# A helical minibinder for sea bass sequestosome-1-like protein

The target was a sequestosome-1-like protein from Dicentrarchus labrax, possibly a single domain of it. Its site combined helical surface, bearing several aromatic side chains, with polar and basic loops. All structures and effects described here were computed, and none was measured.

Target sequence: MPVQVHARLLGKNESVKEVRKFDVSQSFFHRNFAYFHTKIAEAFHLRKRFKLYYKDNDEMVVFSSDNELATALTTVQDNVFNVYIKVSEQSKSKPKPNNV

Starting binder, 94 residues: SKIIKKIEKILKDFKKDFDKVMKKADKGGVSLKELLDEMAKLSKAYSKVHKLYMEVDEDDEEELKVAEKAFKELEKAMKKVDKKIIKLIKKANN

The predicted pose of the binder on its target:
């Protein structure tokens, strides 16, 4: 039985900028964080600088490993996995001079 | 580059093992356990490439493209093994 991912790209103030939905096979793909992260990146045309979260009792909980993904998946109801994406700040990544 | 060489070694290693398992599967001599073990190896290889990918500089288009190609090759192999697993499960349930 497949799990449907409801992925929400968050912007400033955690506003939803984009929503995408896709199915994940139950065989084994849902237990591989690296695969899941890559599929999110492909779907939203993101590079590697983003973090993934799920909600647990109104808390945004980050997941970034197979074990954390497995824990996140235990919160699935009605075969829907709600995921939230925060892109890291890229345009502000500058080498800092010593006296700035 | 060091990252490219590491990715290429991961691909070389997985292809040898994958080809052996699929050849055995084509002859009808593969078990469900062997296919599940192969999927675990492919999943681990995917995660190793991903770890290297996360170390790549965002401006290094060559290394990014090598990693992205590796993900696609691994995904293709994983899908083929998955099809064999599903086929064996359906056969066992009949």
């Amino acid at each position: 039985m497949p799990v449907q991912v409801h992925a929400r790209l968050l912007g400033k103030n955690e506003s939803v900028k984009e929503v995408r939905k896709f199915d994940v096979s139950q065989s084994f793909f849902h237990r591989n964080f690296a695969y899941f992260h890559t599929k999110i990146a492909e779907a939203f045309h993101l590079r590697k600088r983003f973090k993934l979260y799920y909600k647990d009792n109104d808390e945004m909980v980050v997941f970034s490993s197979d074990n954390e993904l497995a824990t996140a998946l235990t919160t699935v109801q009605d075969n829907v996995f709600n995921v939230y994406i925060k892109v890291s700040e890229q345009s502000k990544s500058k080498p800092k001079p010593n006296n700035v | 580059s060091k990252i490219i060489k590491k990715i290429e070694k991961i691909l070389k290693d997985f292809k040898k093992d994958f080809d052996k398992v699929m050849k055995k599967a084509d002859k009808g001599g593969v078990s469900l356990k062997e296919l599940l073990d192969e999927m675990a190896k492919l999943s681990k290889a995917y995660s190793k490439v991903h770890k290297l990918y996360m170390e790549v500089d965002e401006d290094d288009e060559e290394e990014l493209k090598v990693a992205e190609k590796a993900f696609k090759e691994l995904e293709k192999a994983m899908k083929k093994v998955d099809k064999k697993i599903i086929k064996l499960i359906k056969k066992a349930n009949n």

Each step made one replacement in the parent, the best design up to that point, and was compared with it.

## Step 1: E75Y

Binder E75, in helix 3, packed against and hydrogen-bonded to target Y35, formed a salt bridge with K39 and lay near the like-charged E42. Tyrosine here was predicted to impair binding. It rested on target F28 and Y35 but made no polar contacts, which may have outweighed the added packing. E75 stayed.

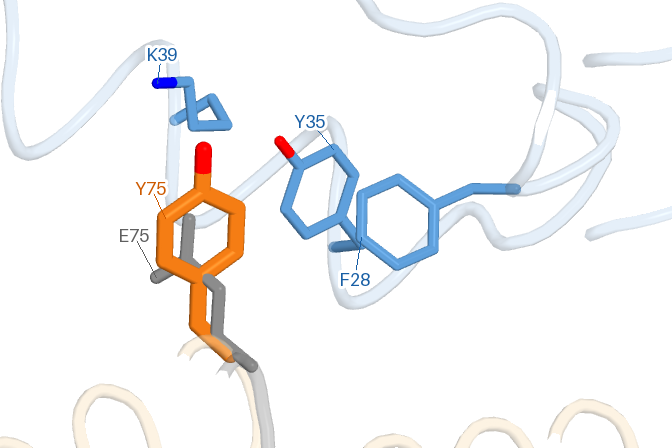
E75Y beside target F28, Y35 and K39, with the old side chain gray, the new one orange and target residues blue. Only one of the repeated predictions is pictured each time, with dashes for its possible hydrogen bonds; only those that persist from model to model count as bonds in the text.

## Step 2: E58D

Binder loop residue E58 lay against target R49 and formed a salt bridge with it. Shortening it to aspartate was predicted to boost binding. D58 paired with both K48 and R49 of the target, while binder Y53 gained a backbone hydrogen bond to target K48 and binder L64 packed against that lysine. The shorter acid probably fitted the basic loop more closely. This design became the parent.

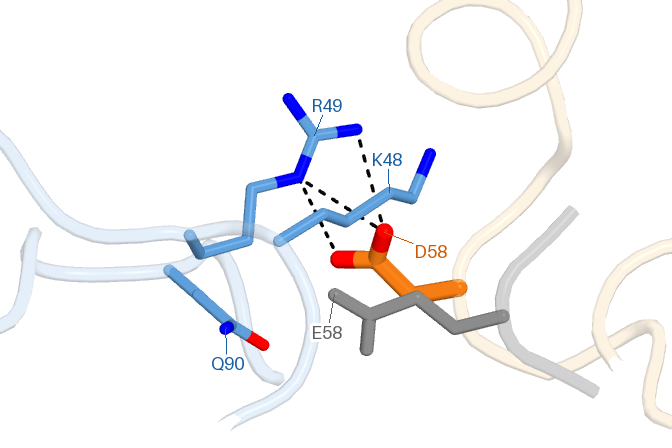
E58D with target K48, R49 and Q90.

## Step 3: Y46K

Binder Y46, in helix 2, sat against target A34, Y35 and T38. Lysine was predicted to diminish binding sharply, and the binder could no longer be placed reliably. A flexible, charged chain was presumably a poor substitute for a ring on this largely nonpolar patch. The parent was kept.

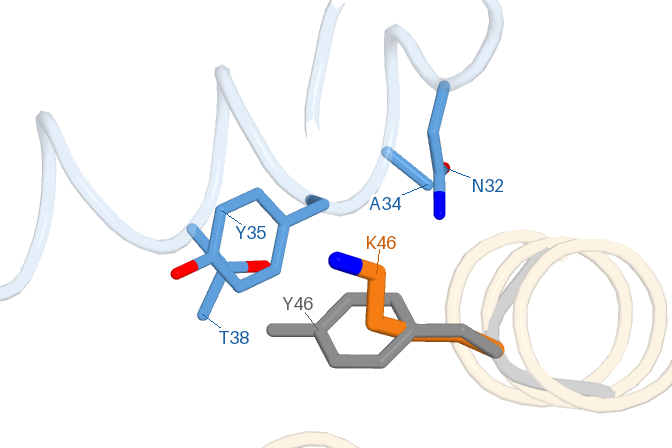
Y46K overlaid on the parent's pose, with target N32, A34, Y35 and T38.

## Step 4: Y53L

Binder Y53, in helix 2, leaned on target K48 and shared a backbone hydrogen bond with it. With leucine, binding was predicted to be greatly impaired. L53 only grazed target R47, the binder shifted, and its M54 and V56 lost their hold on target K48. The ring may have held that lysine in position, so it stayed.

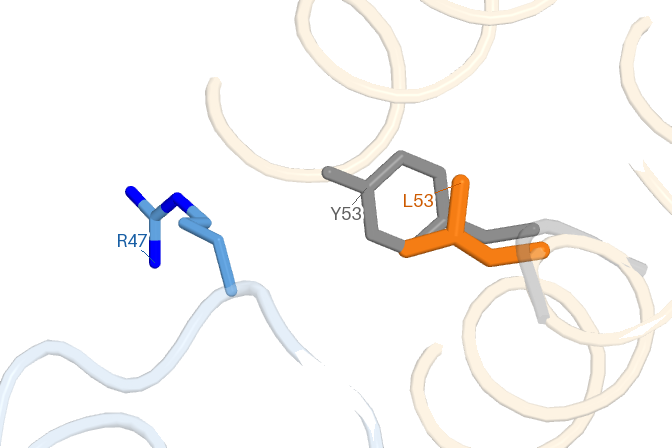
Y53L near target R47, with the parent overlaid on the new pose.

## Step 5: H50S

Binder H50, in helix 2, touched target A34 and H37 and hydrogen-bonded to the latter. Serine was predicted to impair binding severely and left the binding arrangement uncertain. Although polar, it was probably too small to fill the space or reach target H37. The replacement was dropped.

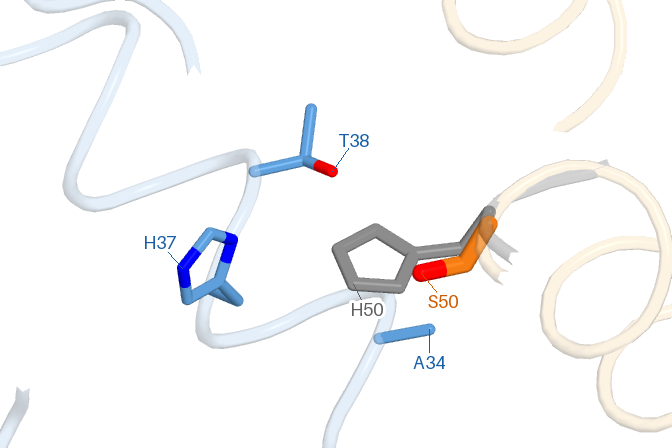
H50S overlaid on the parent's pose, with target A34, H37 and T38.

## Step 6: Y46F

This replacement removed the hydroxyl from binder Y46, whose ring covered target A34, Y35 and T38. It was predicted to improve binding. F46 kept all three contacts, binder S43 gained a backbone hydrogen bond to target N32, and helix 3's packing moved from target F28 toward F29, which binder M39 also met. The patch apparently suited a ring with no polar group to bury. Y46F joined E58D in the parent.

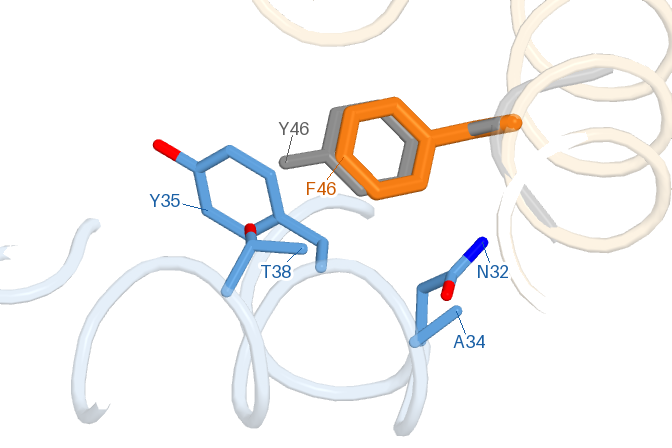
Y46F with target N32, A34, Y35 and T38.

## Step 7: K84R

Binder K84, in helix 3, had no lasting contact with the target. Arginine was predicted to leave binding essentially unchanged. It too stayed clear of the interface, which likely explains the result, and it was not adopted.

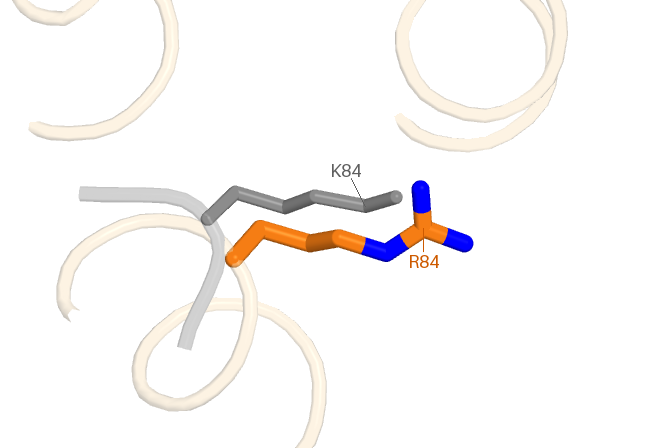
K84R, with no target residue near enough to draw.

## Step 8: D82E

Binder D82, in helix 3, hydrogen-bonded to target S27 and touched F29. Lengthening it to glutamate had little predicted effect on binding. E82 still met target F29 but lost the hydrogen bond, suggesting that this bond contributed little. D82 remained.

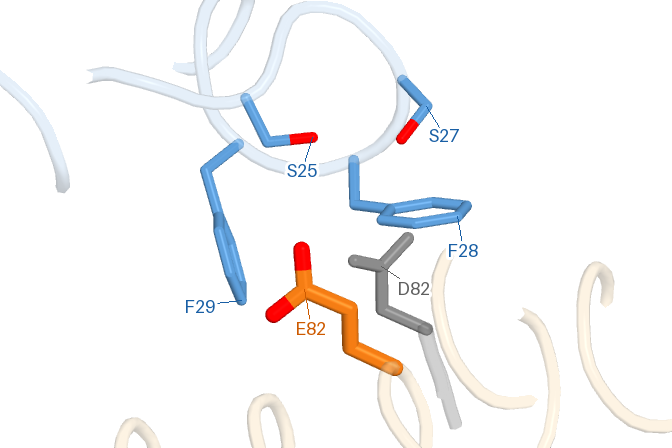
D82E with target S25, S27, F28 and F29.

## Step 9: Y53L

Leucine replaced binder Y53, which still lay against target K48, this time with F46 in the parent. Binding was again predicted to diminish greatly. L53 found no stable partner, and the binder lost both M54's backbone bond to target K48 and E68's salt bridge to target R47. As before, the ring seemed to support its neighbors' contacts, and it was retained.

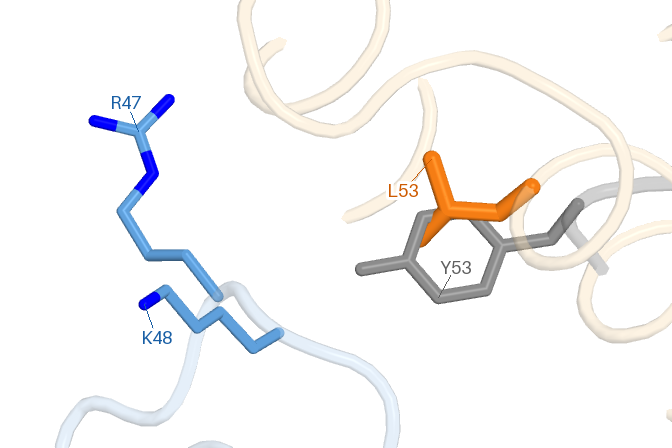
Y53L with target R47 and K48.

## Step 10: M78L

Binder M78, in helix 3, rested on target F29. Leucine was predicted to impair binding. It touched target F29 and Y35, but binder M39 left F29, and binder Y53 and E75 each lost a hydrogen bond. The branched side chain may have disturbed the surrounding fit. Methionine stayed.

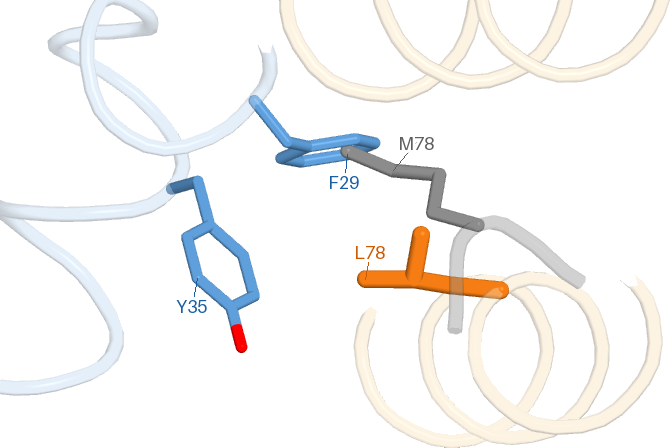
M78L with target F29 and Y35.

## Step 11: M54A

Binder M54, at the end of helix 2, packed against target H37 and K48 and made a backbone hydrogen bond to K48. Alanine was predicted to diminish binding drastically, and no dependable complex emerged. A methyl group presumably could not span those two residues. The parent stood.

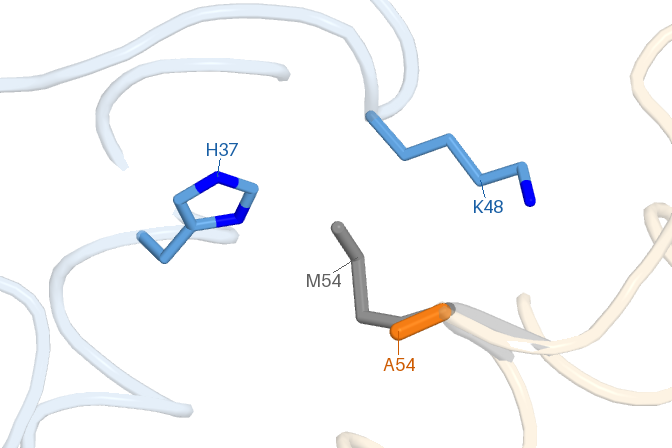
M54A overlaid on the parent's pose, with target H37 and K48.

## Step 12: L36H

Binder L36, in helix 2, touched target F28. With histidine, predicted binding was about the same. H36 made no persistent contact, so the leucine's packing was probably dispensable. The replacement was not carried forward.

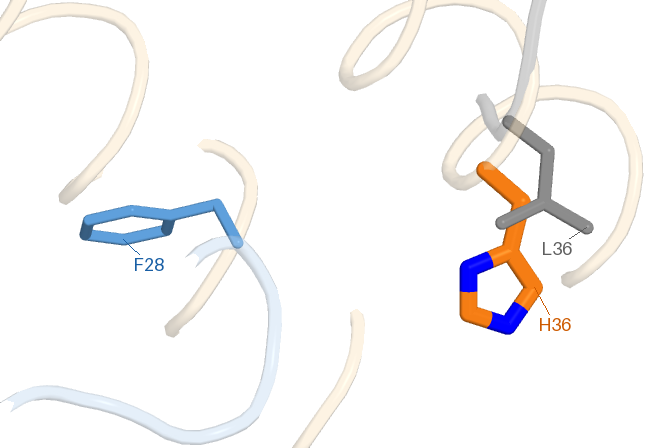
L36H near target F28.

## Step 13: V56I

Binder loop residue V56 made a backbone hydrogen bond to target K48. Isoleucine was predicted to have no appreciable effect on binding. The bond survived, and the extra carbon apparently found nothing to touch. V56 was kept.

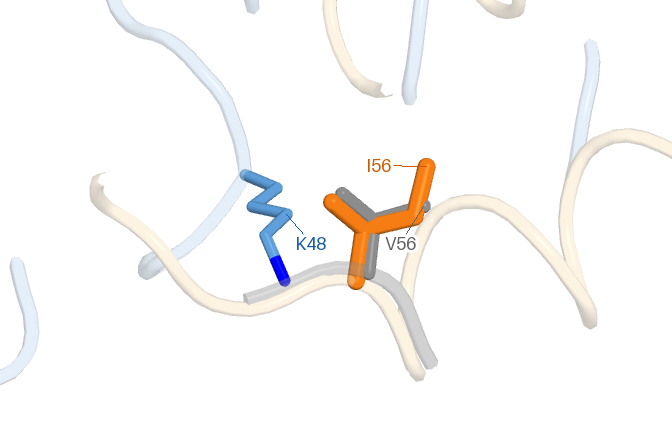
V56I near target K48.

## Step 14: D58N

Binder D58 formed salt bridges with target K48 and R49. Its neutral counterpart, asparagine, was predicted to diminish binding. N58 merely brushed target R47, K48, R49 and Q90, and binder Y53 lost its backbone bond. A new salt bridge from binder D57 to target K96 did not compensate. Position 58 evidently needed charge as well as short length, and aspartate stayed.

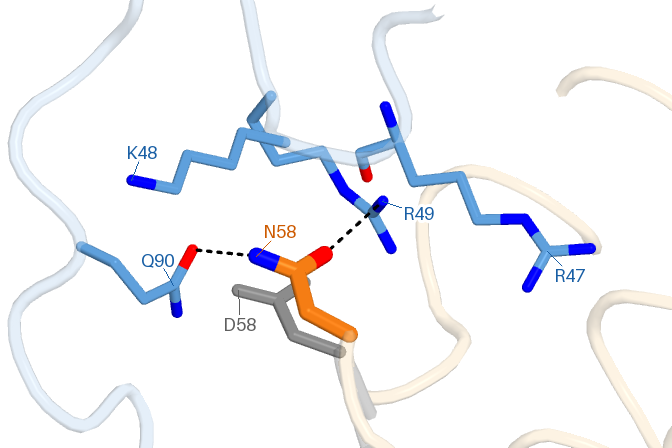
D58N with target R47, K48, R49 and Q90, the parent overlaid on the new pose.

## Step 15: E75Q

Binder E75 still contacted target Y35 and K39, close to E42. Glutamine was predicted to leave binding much as it was. Q75 packed against target Y35 and hydrogen-bonded to E42, while binder K79 came near the like-charged target K39. Relief of the acid repulsion may have offset the lost salt bridge, a trade in which tyrosine had gained no hydrogen bond. The parent did not change.

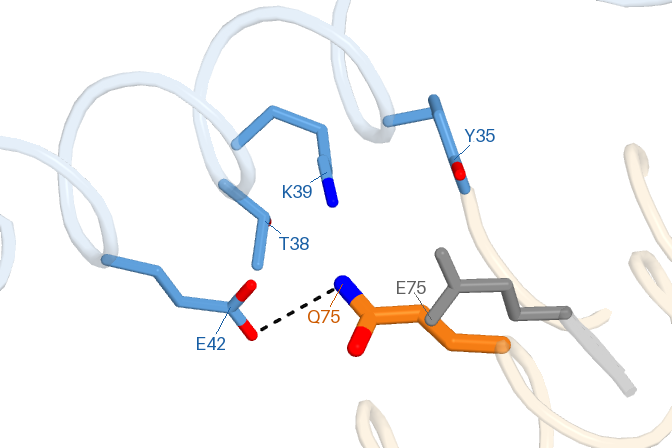
E75Q with target Y35, T38, K39 and E42.

## Step 16: F46M

Binder F46 covered target A34, Y35 and T38. Methionine was predicted to impair binding. It reached target A34 and Y35 but not T38, and binder M39 and M78 lost target F29. Being nonpolar, it probably suited the patch better than lysine had, but it lacked a ring's breadth. F46 remained.

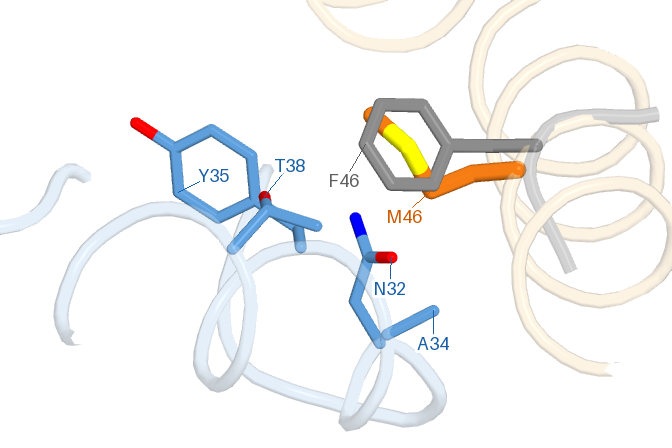
F46M with target N32, A34, Y35 and T38.

## Step 17: L64E

Binder L64, in helix 3, lay against target R47 and K48. Glutamate made little difference to predicted binding. E64 formed salt bridges with both, but binder E61 and E68 lost theirs to target R47, and backbone bonds to the loop rearranged. The new pairs seemed only to displace existing ones, and L64 stayed.

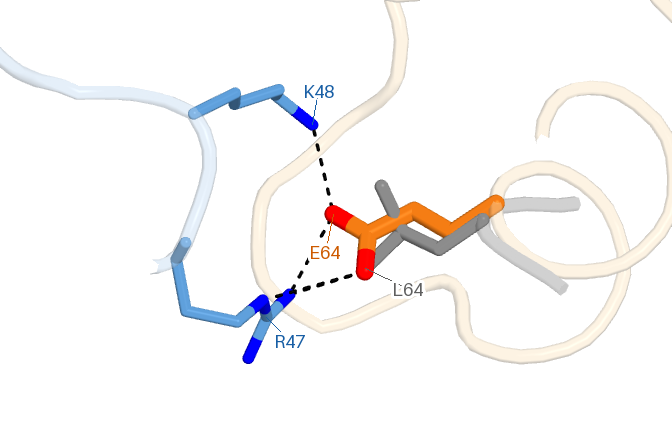
L64E with target R47 and K48.

## The final design

The best design carried E58D/Y46F. It was predicted to bind far better than the starting binder, and its interface was modelled with confidence.

Final sequence: SKIIKKIEKILKDFKKDFDKVMKKADKGGVSLKELLDEMAKLSKAFSKVHKLYMEVDDDDEEELKVAEKAFKELEKAMKKVDKKIIKLIKKANN

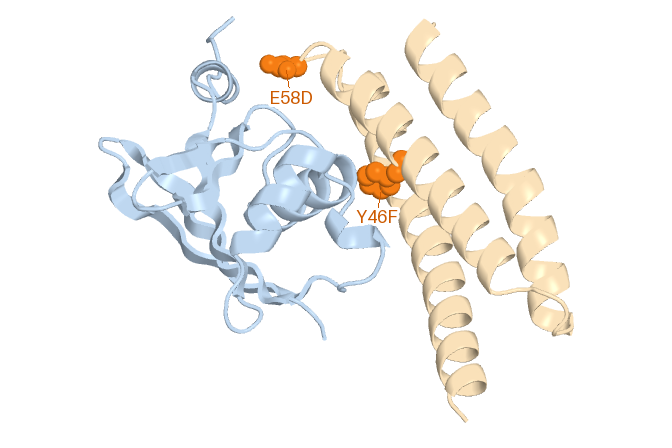
The final complex, with the target pale blue, the binder pale orange and the side chains that differ from the start as orange spheres.

## What the target wants from a binder

The predictions favored large side chains along helix 2. Binder position 46 did best with phenylalanine against target A34, Y35 and T38, followed by tyrosine; methionine fell short of phenylalanine, and lysine fared very poorly. Binder H50, Y53 and M54 carried the contact with target H37 and K48, and each smaller substitute tried was predicted to impair binding greatly.

At the target's basic R47–R49 loop, the predictions favored a short acid at binder position 58 over a longer acid or a neutral amide. Another acid at position 64, near binder E61 and E68, brought no net gain.

In helix 3, the models preferred methionine to leucine at position 78, against target F29, and accepted glutamate or glutamine at 75 while disfavoring tyrosine. Binder positions 36, 56, 82 and 84 each tolerated the one replacement tried, without predicted benefit.